# Nanobody variants against a Dyella antitoxin protein

The target is the antitoxin Xre/MbcA/ParS-like toxin-binding domain-containing protein from Dyella.

Target sequence: MSNSLLLRILALAERIEPDREAIWEWFFRTPISPYGRTAYELGQDGEGDAVIAFLERAIEASNTSHLDVIPAQAGIL

Starting nanobody, numbered sequentially rather than by an antibody scheme: QLQLVESGGGLVQAGGSMRLSCAASRNISLSLMGWHRQAPGKQRELVAKINRRSTDYADSVKGRFTISRDNTKNTVYLQMNSLKVEDTAVYYCAAFSLLQPRLYWGQGTQVTVSS

Co-folded model of the target and the binder:
């Protein structure tokens, strides 16, 4: 993936995750639904726009004053 | 891996006060954090939640409980005042990570309010 794409991904992720090691863990290890692939894999396969779209949706969710976005599950339900 | 550890629970008389703490294993300053509780025989219910911008409370605790956060300590608090017997429950700290995305839970701390 290009350096410019990587820098965009990191800049967007930092807006919702202050821990840089957690960002890297997500980037390399966490599959993004519904793709089932990590941000790294998507970026390497030319699908970086999917990663950007995911991050932009997460940032928008973080900006709402409504706290209804907490999923009710967590194996608890 | 985010870990959450609650503390501060115990036995308190009705009308009393208690503060719960939830220590996080990493920076939570941008996380959506909350307190839930589960009384015996009941479903777990949201008590209070906090993000960067706002707080919100269940109607049953509004005006009595206050959620707050100390980002320098990676800790969320629940200040509980004017406690009632009905507040008796196991209290759980929760964190929602937007990147993962997933909900992380602590192991819980027991709060028992006696008359």
């Amino acid at each position: 993936m290009s350096n410019s794409l990587l820098l965009r991904i990191l800049a967007l992720a930092e807006r919702i995750e202050p821990d840089r090691e957690a960002i890297w863990e997500w980037f390399f290890r966490t599959p993004i639904s519904p793709y089932g692939r990590t941000a790294y894999e998507l970026g390497q396969d030319g699908e970086g726009d999917a990663v950007i779209a995911f991050l932009e949706r997460a940032i928008e969710a973080s900006n709402t004053s409504h706290l209804d976005v907490i999923p009710a599950q967590a194996g608890i339900l | 891996q985010l870990q959450l550890v609650e503390s501060g629970g115990g036995l308190v008389q009705a009308g009393g006060s208690m503060r719960l703490s939830c220590a996080a294993s990493r920076n939570i300053s941008l996380s959506l954090m909350g307190w839930h509780r589960q009384a015996p025989g009941k479903q777990r219910e949201l008590v209070a939640k906090i993000n960067r911008r706002s707080t919100d409370y269940a109607d049953s605790v509004k005006g009595r409980f206050t959620i707050s956060r100390d980002n320098t300590k990676n800790t969320v608090y629940l200040q509980m005042n004017s406690l009632k017997v009905e507040d008796t429950a196991v209290y759980y700290c929760a964190a929602f990570s937007l990147l993962q995305p997933r909900l992380y839970w602590g192991q819980g701390t027991q709060v028992t309010v006696s008359s």

All structures and binding outcomes described here are computed predictions, not measurements.

## N51M/L99M

Binder N51, in CDR2, rests against target L67. Binder L99, in CDR3, sits among target I16, E17, I23 and W26, and its backbone hydrogen-bonds to W26. The variant is predicted to be a far weaker binder than the parent sequence and is dropped. It has no reliable pose. Flexible methionine may fill the L99 pocket poorly, but either mutation could be responsible.

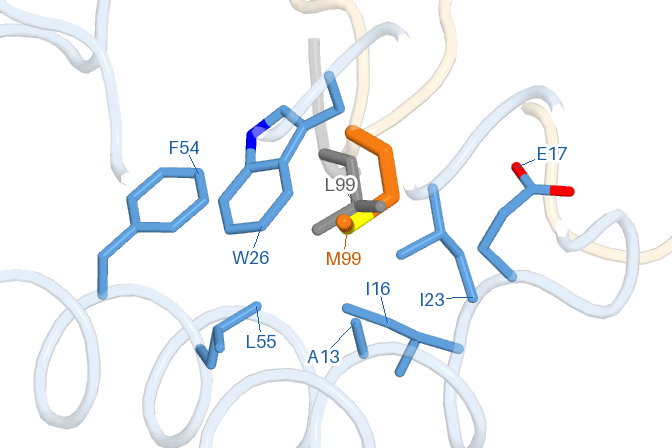
L99M beside target I16, I23, W26 and F54, with the old side chain gray, the new one orange and target residues blue. Throughout, dashed lines are the polar contacts of just the one model drawn; the discussion ignores those that don't recur across predictions.

## N27L/I50Y

Binder N27, in CDR1, contacts target P18, while I50, in CDR2, only grazes target L67. Together the mutations bring a decline in predicted binding, and neither is kept. The modelled pose is uncertain. An exposed leucine or a bulky tyrosine might disturb its loop.

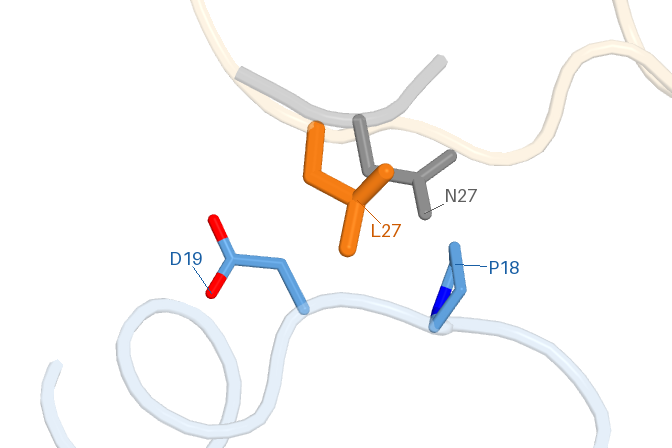
N27L beside target P18 and D19.

## S54I/F96H

Binder S54, in CDR2, hydrogen-bonds to the backbone of target S65, and F96, in CDR3, brushes target V69 and I70. This variant is expected to bind less strongly and is set aside. Its contacts cannot be assigned. Isoleucine lacks serine's hydroxyl, so a lost hydrogen bond is plausible, though the more polar histidine may also contribute.

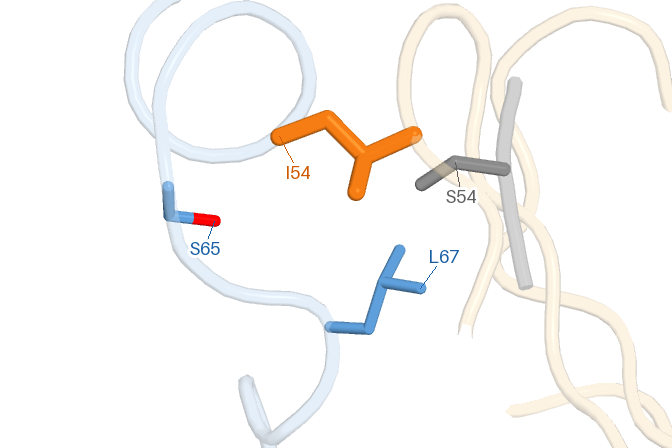
S54I beside target S65 and L67.

## Q100F

Binder Q100, in CDR3, hydrogen-bonds to target T30. The computed consequence of Q100F is a loss in binding, so glutamine stays. No dependable pose emerges, but a large nonpolar ring may be ill suited to a site beside the threonine hydroxyl.

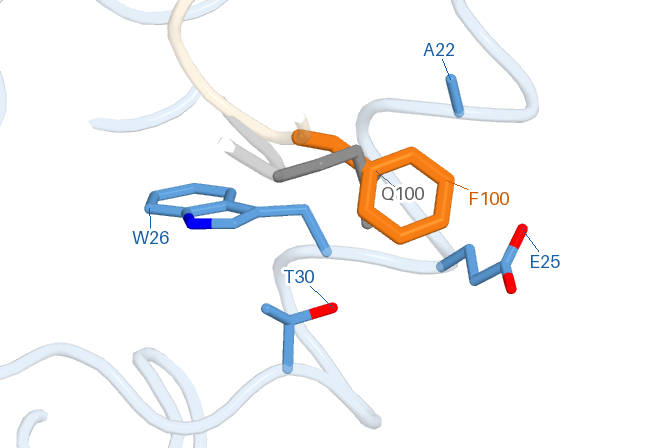
Q100F among target A22, E25, W26 and T30.

## S29D/L32Y

In the binder's CDR1, S29 lightly touches target P18, and L32 lies against target L67 and I70. The variant is predicted to underperform the parent sequence and is discarded. Its placement is unresolved. The added charge may be unfavorable, or tyrosine may crowd the hydrophobic contact.

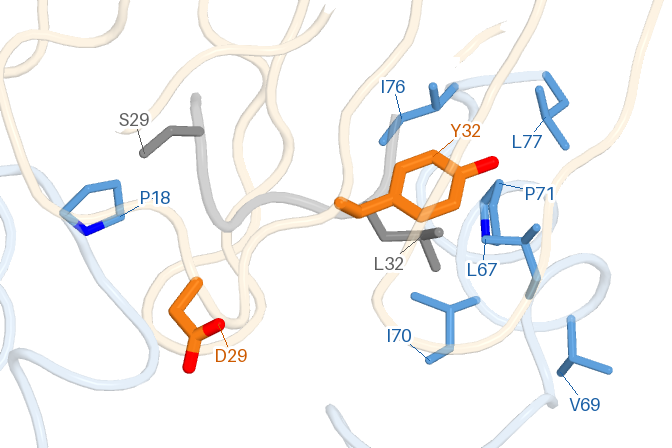
S29D and L32Y with target residues including P18, L67 and I70.

## R26F/N27V

Binder R26, in CDR1, forms a salt bridge with target E25 and lies along D19 and A22, while binder N27 meets target P18. The variant is modelled as a weaker binder and is not retained. Its pose is uncertain, but phenylalanine cannot pair with an acidic side chain, a likely cost whatever N27V does.

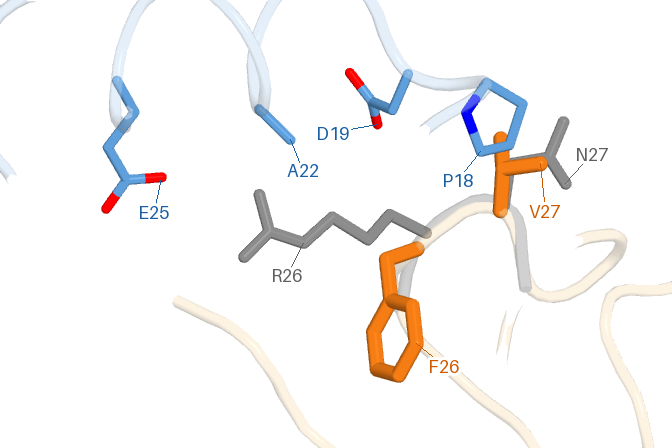
R26F/N27V laid onto the parent's pose, near target P18, D19, A22 and E25.

## L99V

Binder L99 occupies the pocket lined by target I16, E17, I23 and W26. Introducing valine gives a large decline in predicted binding, so leucine stays. No reliable complex is obtained. Valine is probably too short to fill the pocket. The earlier methionine variant also fits a need for leucine's shape, although it carries a second mutation.

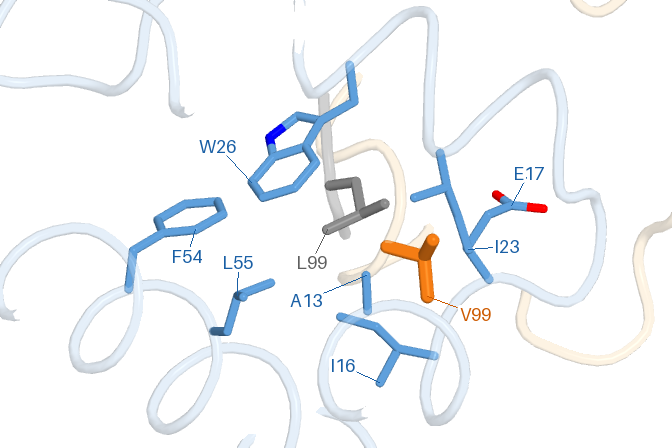
L99V laid onto the parent's pose, among target residues including A13, I16, I23 and W26.

## S29D

Binder S29, which skims target P18, now changes alone. The variant is expected to bind less strongly and is dropped. Its pose is unclear, and so marginal a contact does not explain the loss. S29D could account for the S29D/L32Y result, leaving the effect of L32Y unknown.

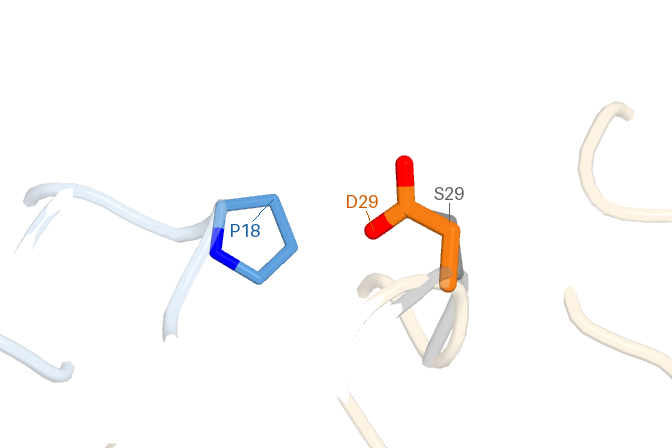
S29D laid onto the parent's pose, beside target P18.

## I50E

Binder I50 makes only glancing contact with target L67. The computed effect of glutamate is a loss in binding, and the parent sequence stands. New contacts cannot be placed. Since the variant containing I50Y also loses ground, isoleucine may help support CDR2.

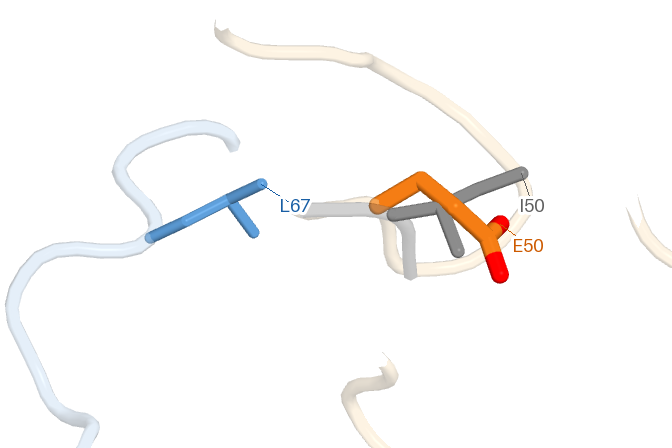
I50E laid onto the parent's pose, near target L67.

## L98F

Binder L98, in CDR3, contacts I16 and S62, both in target helices. L98F is predicted to outperform the parent sequence by a wide margin and becomes the new parent. F98 keeps both contacts and adds target A61, while binder L32 gains target L77. The larger ring probably fills the space between the helices more completely.

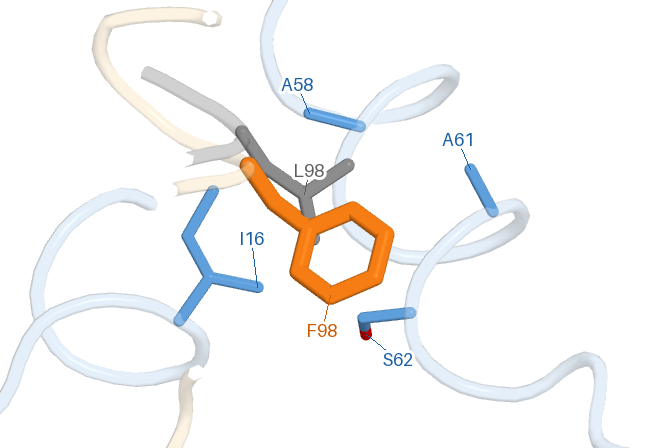
L98F among target I16, A58, A61 and S62.

## R102N/L103V

In the new parent's CDR3, R102 has no stable target contact and L103 rests on target L77. The variant is predicted to be a weaker binder and is rejected. Neither new residue engages the target steadily. Binder L32 loses L77, and binder Q100 trades its hydrogen bond to T30 for contact with W26. Shortening residue 103 may loosen the hold on the target's C-terminus, although R102N cannot be excluded.

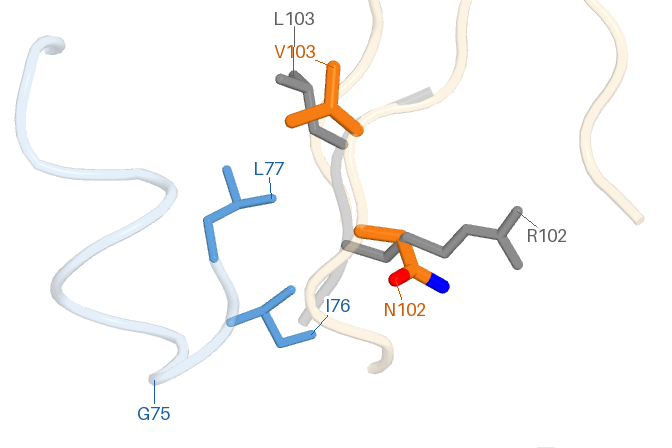
R102N and L103V near target G75, I76 and L77.

## D56S/Q100H

Binder D56, in CDR2, makes no lasting contact, while Q100 hydrogen-bonds to target T30. The mutations produce no clear shift in predicted binding and are not carried forward. S56 now meets target L67, and H100 only grazes E17, A22, W26 and T30. A gain may offset a loss, or both mutations may be nearly neutral.

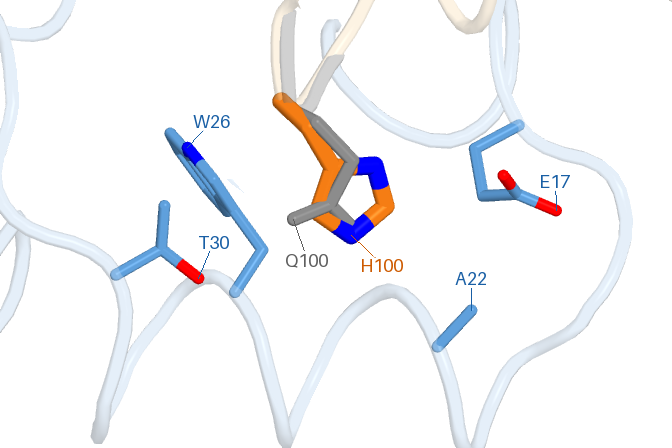
Q100H beside target E17, A22, W26 and T30.

## F96W

In the current parent, binder F96 lies against target A74 and I76. The variant is expected to bind about as strongly, so phenylalanine stays. W96 contacts target P71 instead, apparently exchanging one nonpolar contact for a comparable one.

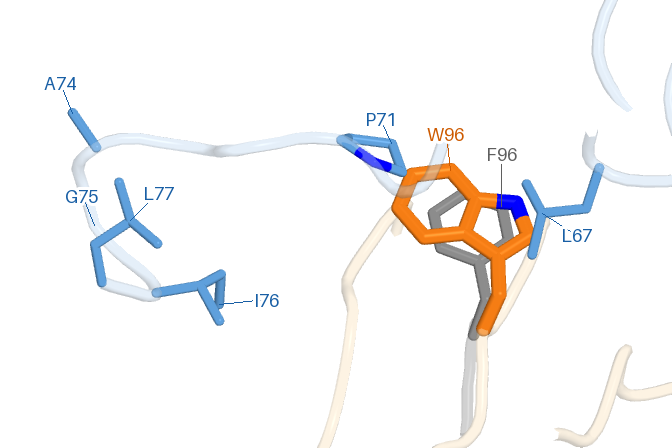
F96W with target residues including P71, A74 and I76.

## T55I/P101Q

Binder T55, in CDR2, lacks a steady target contact, and P101, in CDR3, sits against target F54. The computed result is a gain in binding, and this variant becomes the parent sequence. I55 remains disengaged and Q101 still meets F54, so the contacts do not explain the gain. Removing proline's backbone constraint might let CDR3 settle more favorably.

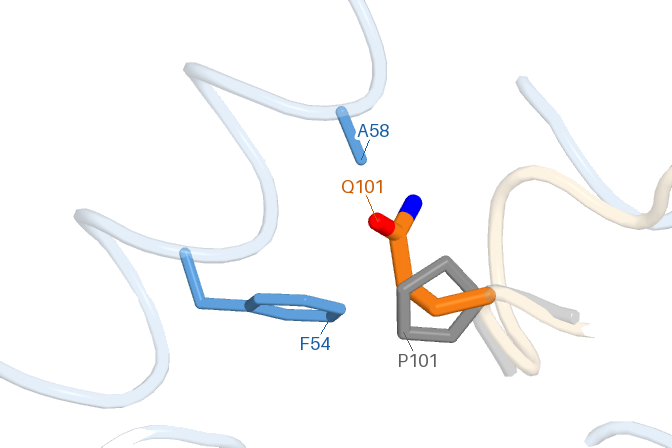
P101Q beside target F54 and A58.

## I55T

This mutation restores threonine at binder position 55, where isoleucine has no stable target contact. The variant roughly matches the parent sequence in predicted binding, and I55 is retained. T55 does not engage the target either. The reversion points to P101Q as the source of the preceding gain.

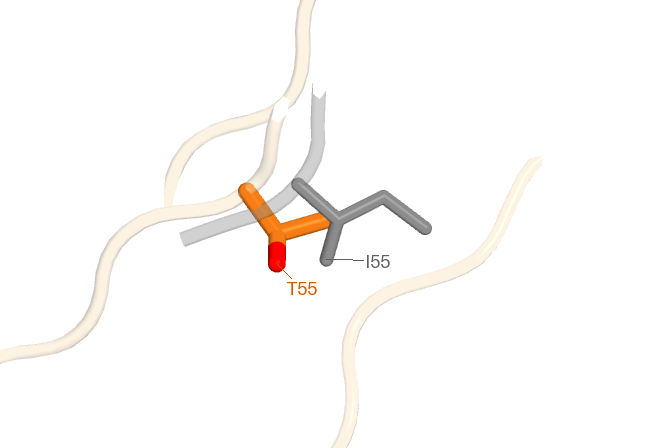
I55T, with no target residue close enough to be drawn.

## S31Y/R53N

In the parent sequence, neither S31, in CDR1, nor R53, in CDR2, contacts the target consistently. The variant is predicted to be a stronger binder, and both mutations are kept. Y31 lies against target E17 and hydrogen-bonds to it, N53 makes no steady contact, and binder R26 loses target A22. Tyrosine's reach and hydroxyl offer a plausible explanation, but no variant separates it from R53N.

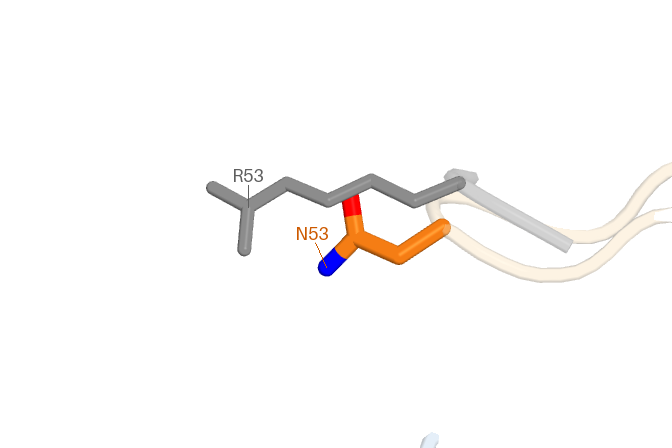
R53N, with no target residue near enough to be drawn.

## S31Y/R53N/T55I/L98F/P101Q

The best design overall combines these mutations. It is predicted to bind far more strongly than the starting nanobody, with a confidently modelled interface.

Final sequence: QLQLVESGGGLVQAGGSMRLSCAASRNISLYLMGWHRQAPGKQRELVAKINRNSIDYADSVKGRFTISRDNTKNTVYLQMNSLKVEDTAVYYCAAFSFLQQRLYWGQGTQVTVSS

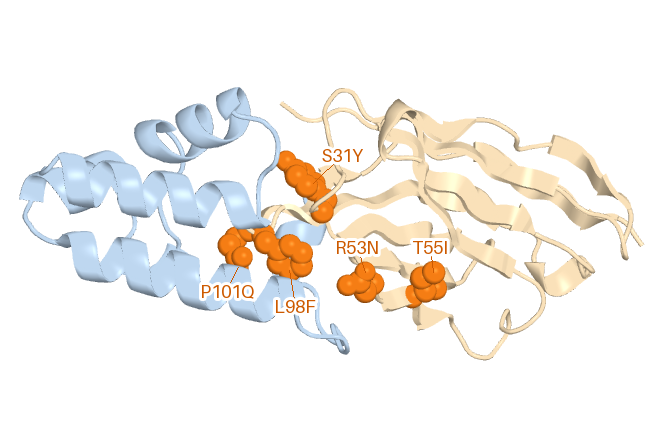
The whole final complex, with the target pale blue, the binder pale orange and side chains that differ from the start as orange spheres.

The predictions favor a hydrophobic CDR3 center set against the target's helices. Phenylalanine at binder position 98 spans target I16, A61, S62 and L67, while leucine at 99 fills the pocket around A13, I16, I23 and W26. Nearby, glutamine is preferred to proline at 101, and L103 covers target I70 and A74. Position 96 accepts phenylalanine or tryptophan, and 55 accepts threonine or isoleucine.

Around this center, the favored design uses polar partners. Binder R26 pairs with target E25, Y31 (introduced with N53) hydrogen-bonds to target E17, and K49, N51, R52 and S54 hydrogen-bond to the target's backbone. Binder L30 and L32 add hydrophobic contact.

The predictions argue against valine at 99, phenylalanine at 100, aspartate at 29 and glutamate at 50. With less certainty, because the mutations come in pairs, they also disfavor nonpolar replacements at 26, 27, 51 and 54 and a shorter side chain at 103.